# A minibinder against the tyrosine-bearing face of a PIN-family protein

A tyrosine stood out from a helix at the heart of this site, with an arginine-rich helix and an aspartate nearby. The target was a putative PIN-family toxin component from a Candidatus Methanomethylophilaceae archaeon, and the binder was a 94-residue minibinder.

Target sequence: MTDIIYAVIDTNVLVSSVLSDKDSPSMTVVRAIRDGEIRPVFSSHLLREYRRVLTRKELGINNRTVYELLNLFDTSAPFGVESIDQGSSSPDMKSNPIFDMVEATRDRGTYLVTGNTERFPSESYVLTPGQMVDKLDSAYVRHACAH

Starting binder: DNFIYVGPGIEIELSPEDRAVLRRFNAAASRLSPEQRRELRDFIRRLVRRYLGIESLDDPNGFTPEDEDDNYFMYRARRGRGSFLVFVPAEAFR

Predicted complex (target, then binder):
């Protein structure tokens, strides 16, 4: 019916979704995942990073909110993919493991959603949360017009 | 914070008795012995089994460590062909 969007979600987008206003682009991306409009692409390594970052005491995120985010990705498992394992987290790591995961799943048209696009190659599939929201809005307009 | 979190949206409020047991585990994961980790896991398994009535948790193999660090313990509980997460934040040990 509607096109499903596959995306790797940088950890900073999850943090921003909790710390920003409820109408923020990052929160809109999280809602799109919850609603099934975005299918998250993740690995066990990325999920472990989410857990460690979201539970940092200095962030002050309440435990119910942390758990709800972590469970969202667990319940999305039917659309998860195998981890792209680079071996170890040695200092010799070449590129961001998140970007490697995007590249490995480009056959699904996987986007990267990140608050920090300058850390990644300048590709059309590396988006800010705001740019992803714009894409979601364009999909909604096409769907509404087809009725 | 007196809660552990189970599956989609379930919060188990810890009784005073259950909190007293958890406080004895000295919440930091790096400080627990392998035996203490097994004891903690078994305690959480029995607590979840008791609270939710999930008979598959009578089998210790249906409840396995998923992840841990100084701020949390996380387990995976098997139920039929599926599973769900159990999240125990460090605050539950205070």
């Amino acid at each position: 019916m509607t096109d499903i969007i596959y995306a790797v979600i940088d950890t900073n987008v999850l943090v921003s979704s909790v710390l920003s206003d409820k109408d923020s682009p990052s929160m809109t991306v999280v809602r799109a995942i919850r609603d099934g409009e975005i299918r998250p692409v993740f690995s066990s390594h990325l999920l472990r990073e989410y857990r460690r970052v979201l539970t940092r005491k200095e962030l002050g995120i309440n435990n119910r909110t942390v758990y709800e985010l972590l469970n969202l990705f667990d319940t999305s498992a039917p659309f998860g993919v195998e981890s792209i394992d680079q071996g170890s987290s040695s200092p010799d790591m070449k590129s961001n493991p998140i970007f490697d995961m995007v590249e490995a799943t480009r056959d699904r048209g996987t986007y990267l959603v990140t608050g920090n696009t300058e850390r990644f190659p300048s590709e059309s599939y590396v988006l800010t949360p705001g740019q992803m929201v714009d894409k979601l809005d364009s999909a909604y307009v096409r769907h509404a017009c087809a009725h | 914070d007196n809660f552990i979190y189970v599956g989609p949206g379930i919060e188990i409020e810890l009784s005073p008795e259950d909190r007293a047991v958890l406080r004895r585990f000295n919440a930091a994961a790096s400080r627990l012995s392998p035996e203490q980790r097994r004891e903690l896991r078994d305690f959480i398994r029995r607590l979840v089994r008791r609270y939710l009535g999930i008979e598959s948790l009578d089998d210790p193999n249906g409840f396995t460590p998923e992840d841990e660090d100084d701020n949390y313990f996380m387990y995976r509980a098997r139920r039929g062909r599926g599973s769900f997460l159990v999240f125990v934040p460090a605050e539950a040990f205070r």

All structures and outcomes described here were computed predictions, not measurements.

That tyrosine, the target's Y67, lay against binder Y5 and F87 and hydrogen-bonded to the backbone of binder G7. The binder's first strand faced target R48, R51 and R52, while its R76 paired with target D74. Each design was compared with the parent sequence, meaning the best one up to that point. Substitutions always refer to the binder.

## The arginine-rich helix and target T55

Predicted binding by the D67->E variant fell far short of the parent's. Binder D67 had rested against target R48 and R51 and formed salt bridges with R51 and R52. The variant could not be placed reliably on the target. Since glutamate keeps the charge but adds a methylene, the carboxylate's reach probably mattered.

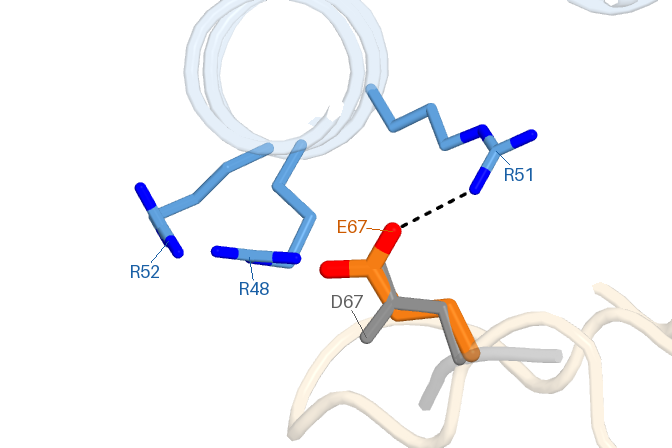
D67->E beside target R48, R51 and R52, with the old side chain gray, the new one orange and target residues blue. Here and below, any dashes link polar atoms that lie close in one sampled model; the text counts only contacts that most of the models share.

With N71->T, the binder was predicted to hold the target much less firmly. Binder N71, in a loop, had leaned on target T55 and hydrogen-bonded to its backbone. No dependable complex emerged for threonine, whose short, branched side chain may have suited the loop poorly.

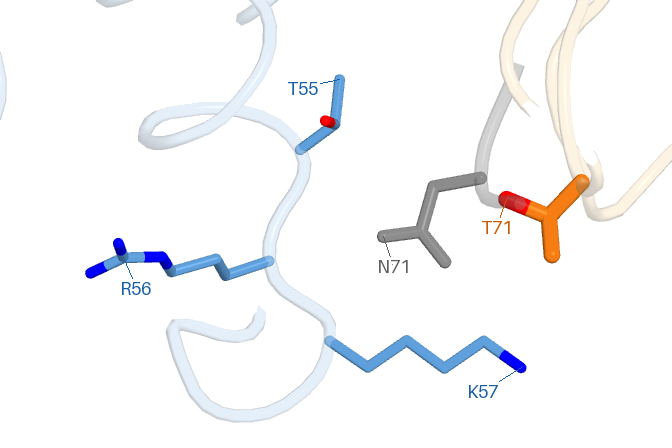
N71->T, laid onto the parent's position, near target T55, R56 and K57.

With N71->Q, the modelled complex seemed more loosely bound. Glutamine kept the amide but lost the hydrogen bond, and only grazed target T55 and K57. Together with the threonine result, this suggested that asparagine's size and shape fitted better than polarity alone could explain.

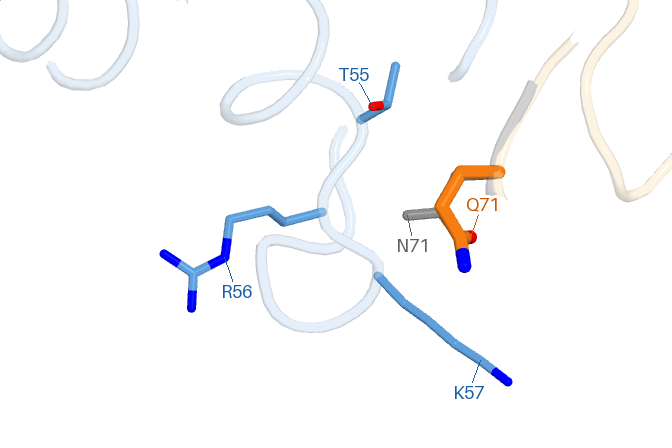
N71->Q near target T55, R56 and K57.

## Around target Y67 and R51

Here G7->S/P8->M/E11->Q sharply lowered predicted binding. In the binder's N-terminal loop, G7 had made the backbone hydrogen bond to target Y67, P8 had brushed target Y67 and N71, and E11 had paired with target R64. The variant had no well-defined binding mode. Altered loop geometry or the lost charge could have been responsible, and their effects could not be separated.

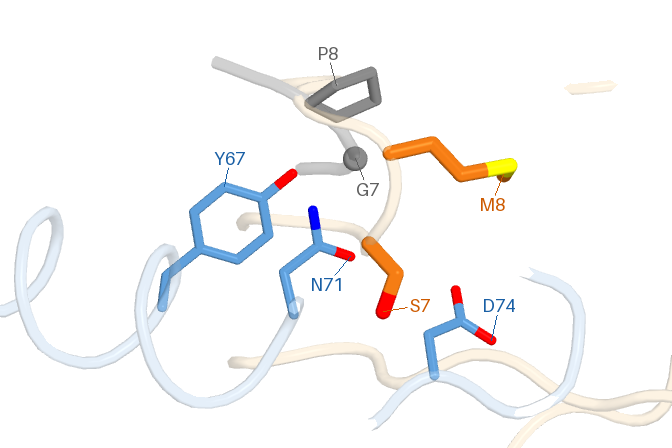
G7->S/P8->M near target Y67, N71 and D74.

M74->L seemed to enhance predicted affinity, and this design became the parent sequence. On the binder's second strand, leucine lay against target R51 as methionine had, and binder F87 gained contact with target L70. The less flexible leucine may have seated the sheet better. The gain came despite the loss of binder E66's salt bridge to R51 and binder N71's hydrogen bond to T55, so neither appeared indispensable.

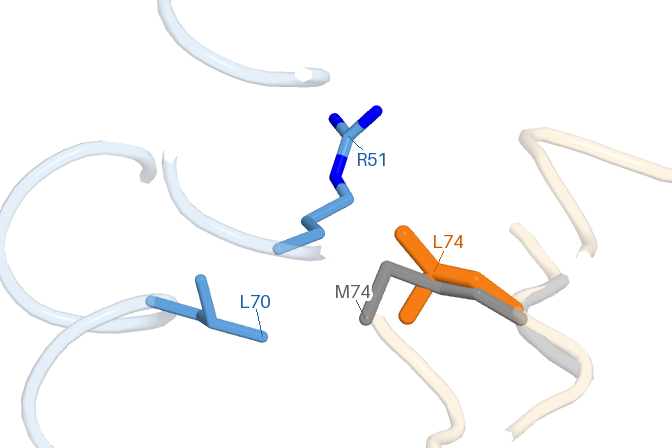
M74->L with target R51 and L70.

Computed binding by the P8->A variant trailed the parent's by a wide margin. Both residues made only glancing contact with target Y67, so the contacts did not explain the drop. Proline's ring restrains the backbone, and it may have held the neighbouring G7 in position.

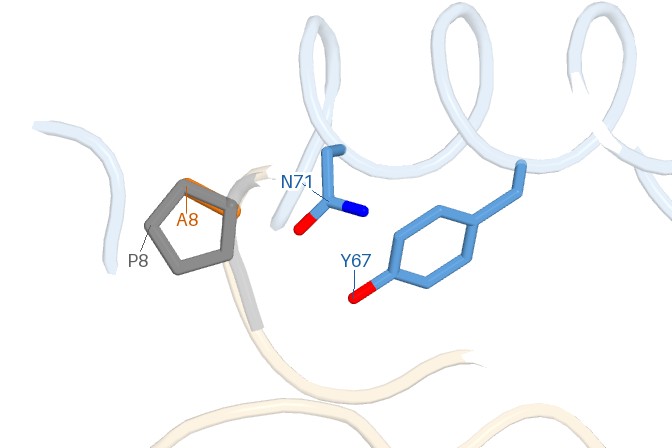
P8->A near target Y67 and N71.

With V6->N, the binder was expected to hold the target far less firmly. Binder V6 had only skimmed target Y67, yet the variant could not be positioned with any certainty. A polar amide may have disturbed the loop beside the aromatic ring.

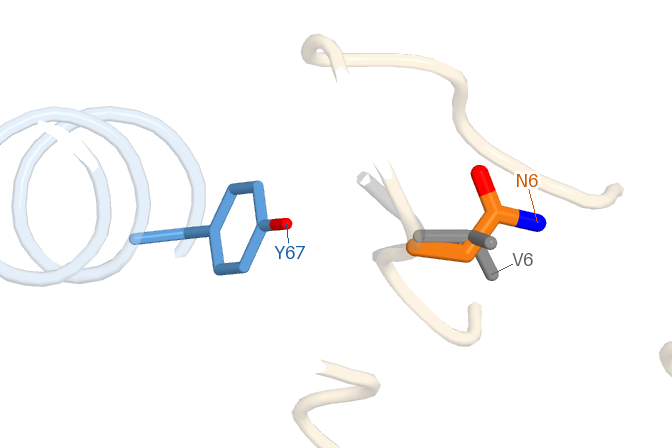
V6->N, laid onto the parent's position, beside target Y67.

## The binder's sheet and adjoining loops

With D69->M/R76->M/F87->L, the predicted complex seemed much more loosely bound. Binder D69 had lightly touched target R52 and T55, R76 had paired with target D74, and F87 had spread across target T55, N63, Y67 and L70. No reliable arrangement was found for the variant. Losing the salt bridge and shrinking a central aromatic were both plausible costs, though neither was isolated.

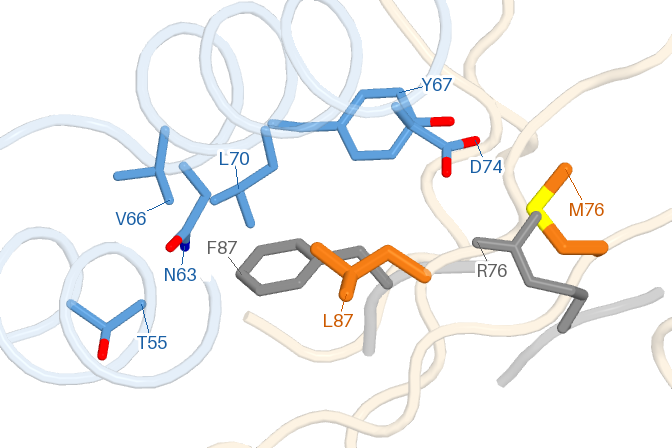
F87->L/R76->M, laid onto the parent's position, facing target T55, N63, V66, Y67, L70 and D74.

Here E66->P/N71->K/L74->I greatly lowered computed binding, and the variant's placement was uncertain. In the parent, binder E66 had just reached target R51, L74 had lain against it, and N71 had grazed target T55, R56 and K57. Proline can disrupt a strand, lysine would add positive charge near basic residues, and isoleucine branches closer to the backbone. Any of these could have contributed.

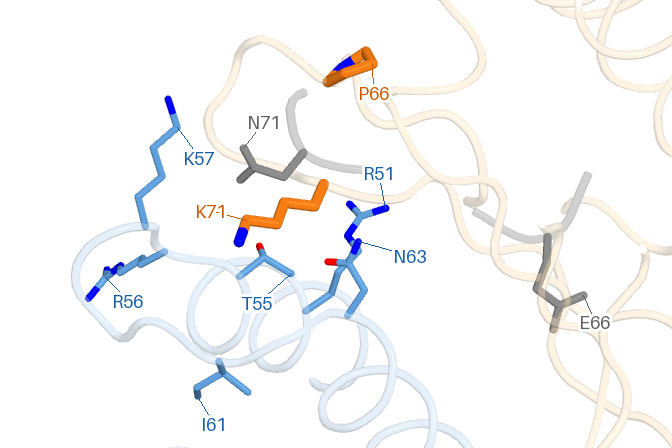
N71->K/E66->P near target R51, T55, R56, K57, I61 and N63.

V6->L seemed to diminish predicted affinity. Like valine, leucine made only marginal contact with target Y67, so the extra bulk bought no new packing. It was less damaging than asparagine, hinting that this loop position tolerated a nonpolar side chain better than a polar one.

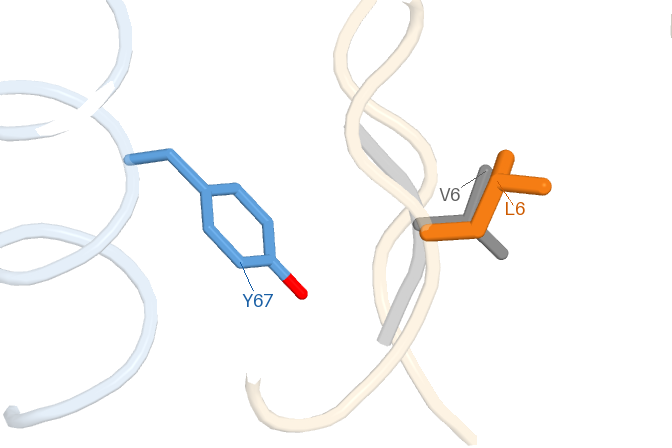
V6->L beside target Y67.

Predicted binding by the E66->L/L85->T/E91->M variant lagged far behind the parent's, and no trustworthy complex was obtained. Binder L85, on the third strand, had lain against target D74 and made a backbone hydrogen bond to Y67. Binder E91 had hydrogen-bonded to target N63, while E66 had only brushed R51. The design gave up a leucine's surface and acidic groups together, so the cause remained open.

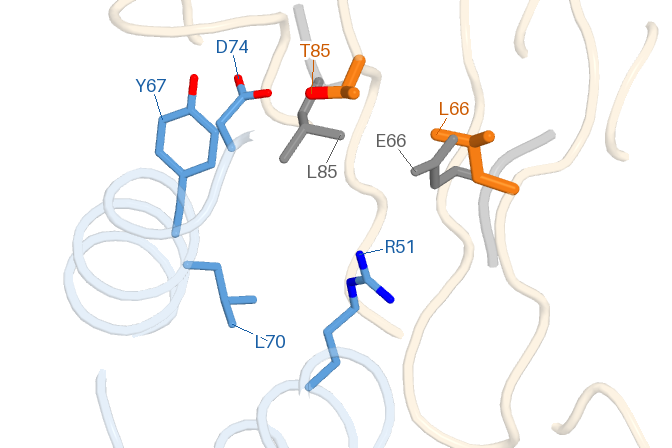
L85->T/E66->L near target R51, Y67, L70 and D74.

## The N-terminal loop and the arginine-facing strands

With I10->G/R37->K/T64->E, the binder was predicted to hold the target more firmly, and these substitutions joined L74 in the parent sequence. None of the original residues had made steady contact with the target. Afterwards, binder G10 grazed target Y67, while K37 in the second helix and E64 in the first strand still made no lasting contact. A more pliable loop or added negative charge may have helped, but the contacts offered little explanation.

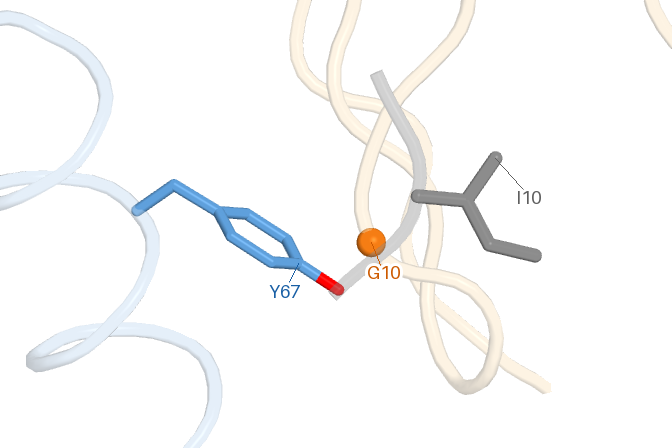
I10->G near target Y67.

With F3->L/E11->K/L74->F, the modelled complex seemed more loosely bound. Binder position 3 had no steady contact either way, and K11 lost the salt bridge to target R64. Binder F74 lay against target R51 and reached L70, which binder F87 no longer packed against, while binder E66 regained its salt bridge to R51. Reversing a charge beside an arginine was a likely cost, but the phenylalanine could not be judged separately.

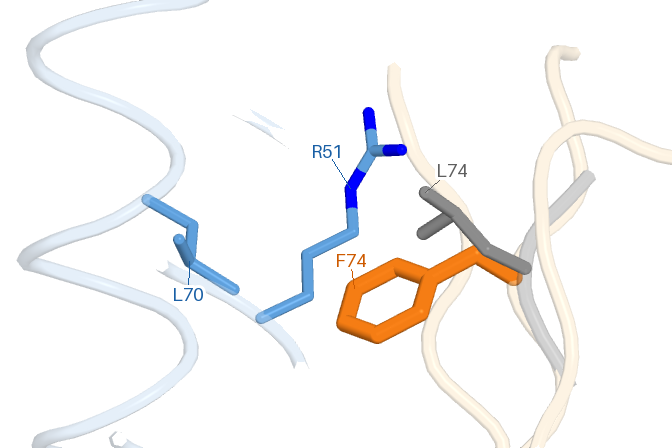
L74->F with target R51 and L70.

Here V6->A raised predicted binding, and the substitution was carried forward. In this parent, V6 had made a backbone hydrogen bond to target Y67, whereas alanine merely brushed it. Elsewhere, binder L85 gained contact with target L70, and F87 traded L70 for target V66. Given the asparagine and leucine results, a small side chain here probably gave the loop and sheet room to settle.

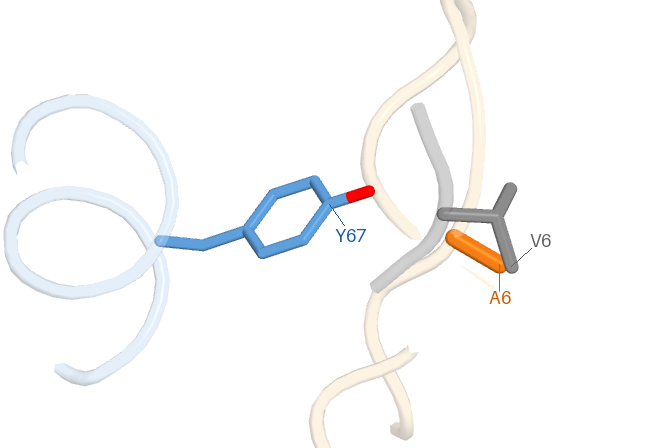
V6->A beside target Y67.

G10->S/E11->D/D67->L seemed to diminish predicted affinity severely, leaving no clear binding mode. Binder G10 had grazed target Y67, E11 had paired with R64, and D67 had engaged R48, R51 and R52. Leucine cannot form salt bridges, which made it the obvious suspect, although the shorter acid at position 11 or the loss of glycine could also have hurt.

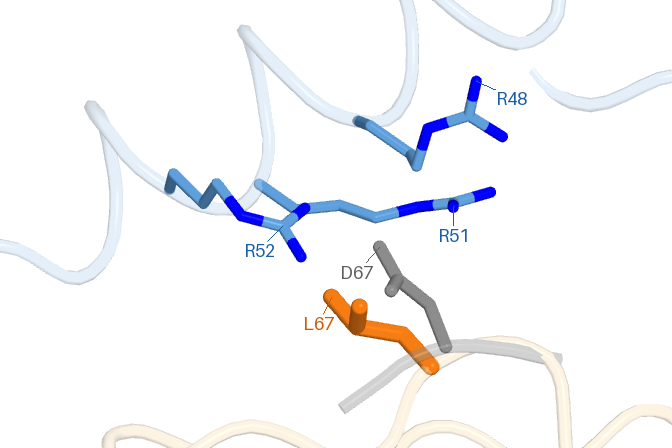
D67->L, laid onto the parent's position, facing target R48, R51 and R52.

Computed binding by the Y72->L variant fell well below the parent's. On the second strand, leucine still lay against target R51 and T55, as tyrosine had. Binder D69 and D70 gained salt bridges to R52, and binder R94 moved away from the like-charged K57, but L85 lost its packing on target D74. The broad ring may have supported the arginine and oriented the sheet in a way these apparent gains could not replace.

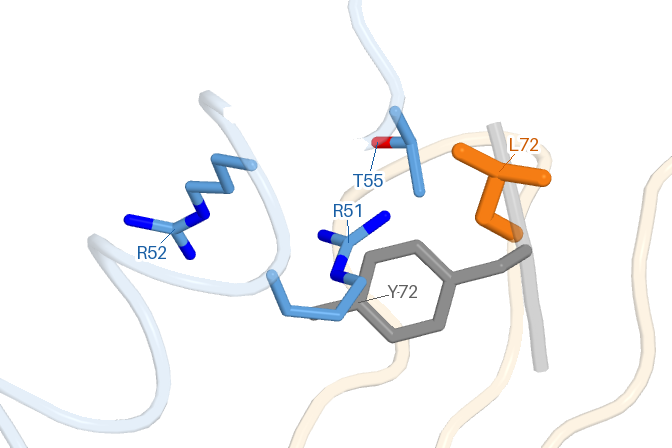
Y72->L near target R51, R52 and T55.

## The interface as a whole

The best design carried V6->A/I10->G/R37->K/T64->E/M74->L. Its predicted binding far exceeded that of the starting binder, and its interface was modelled with confidence.

Final sequence: DNFIYAGPGGEIELSPEDRAVLRRFNAAASRLSPEQKRELRDFIRRLVRRYLGIESLDDPNGFEPEDEDDNYFLYRARRGRGSFLVFVPAEAFR

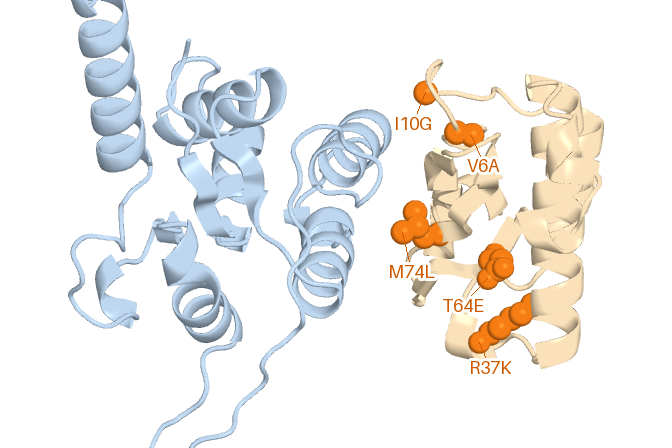
The whole final complex, with the target pale blue, the binder pale orange and side chains that differ from the start as orange spheres.

The predictions favored a binder that surrounded target Y67, using the rings of Y5 and F87 and backbone hydrogen bonds from G7 and L85. The loop there did best with a small residue at binder position 6 and proline at 8. At the arginine-rich helix, the preferred binder residues were aspartate at 67, asparagine at 71, tyrosine at 72 and leucine at 74.

The best model also kept complementary polar pairs, with binder E11 against target R64, E66 against R51, R76 against D74 and E91 against N63. These, like F87 and L85, were changed only in combination, so their individual worth was less certain.

The predictions argued against lengthening binder D67, enlarging position 6, and replacing P8, N71 or Y72 with the residues tried. Designs that removed acids facing the target's arginines also fared poorly, yet extra salt bridges did not guarantee a gain, which suggested that charge helped only when the shape fitted too.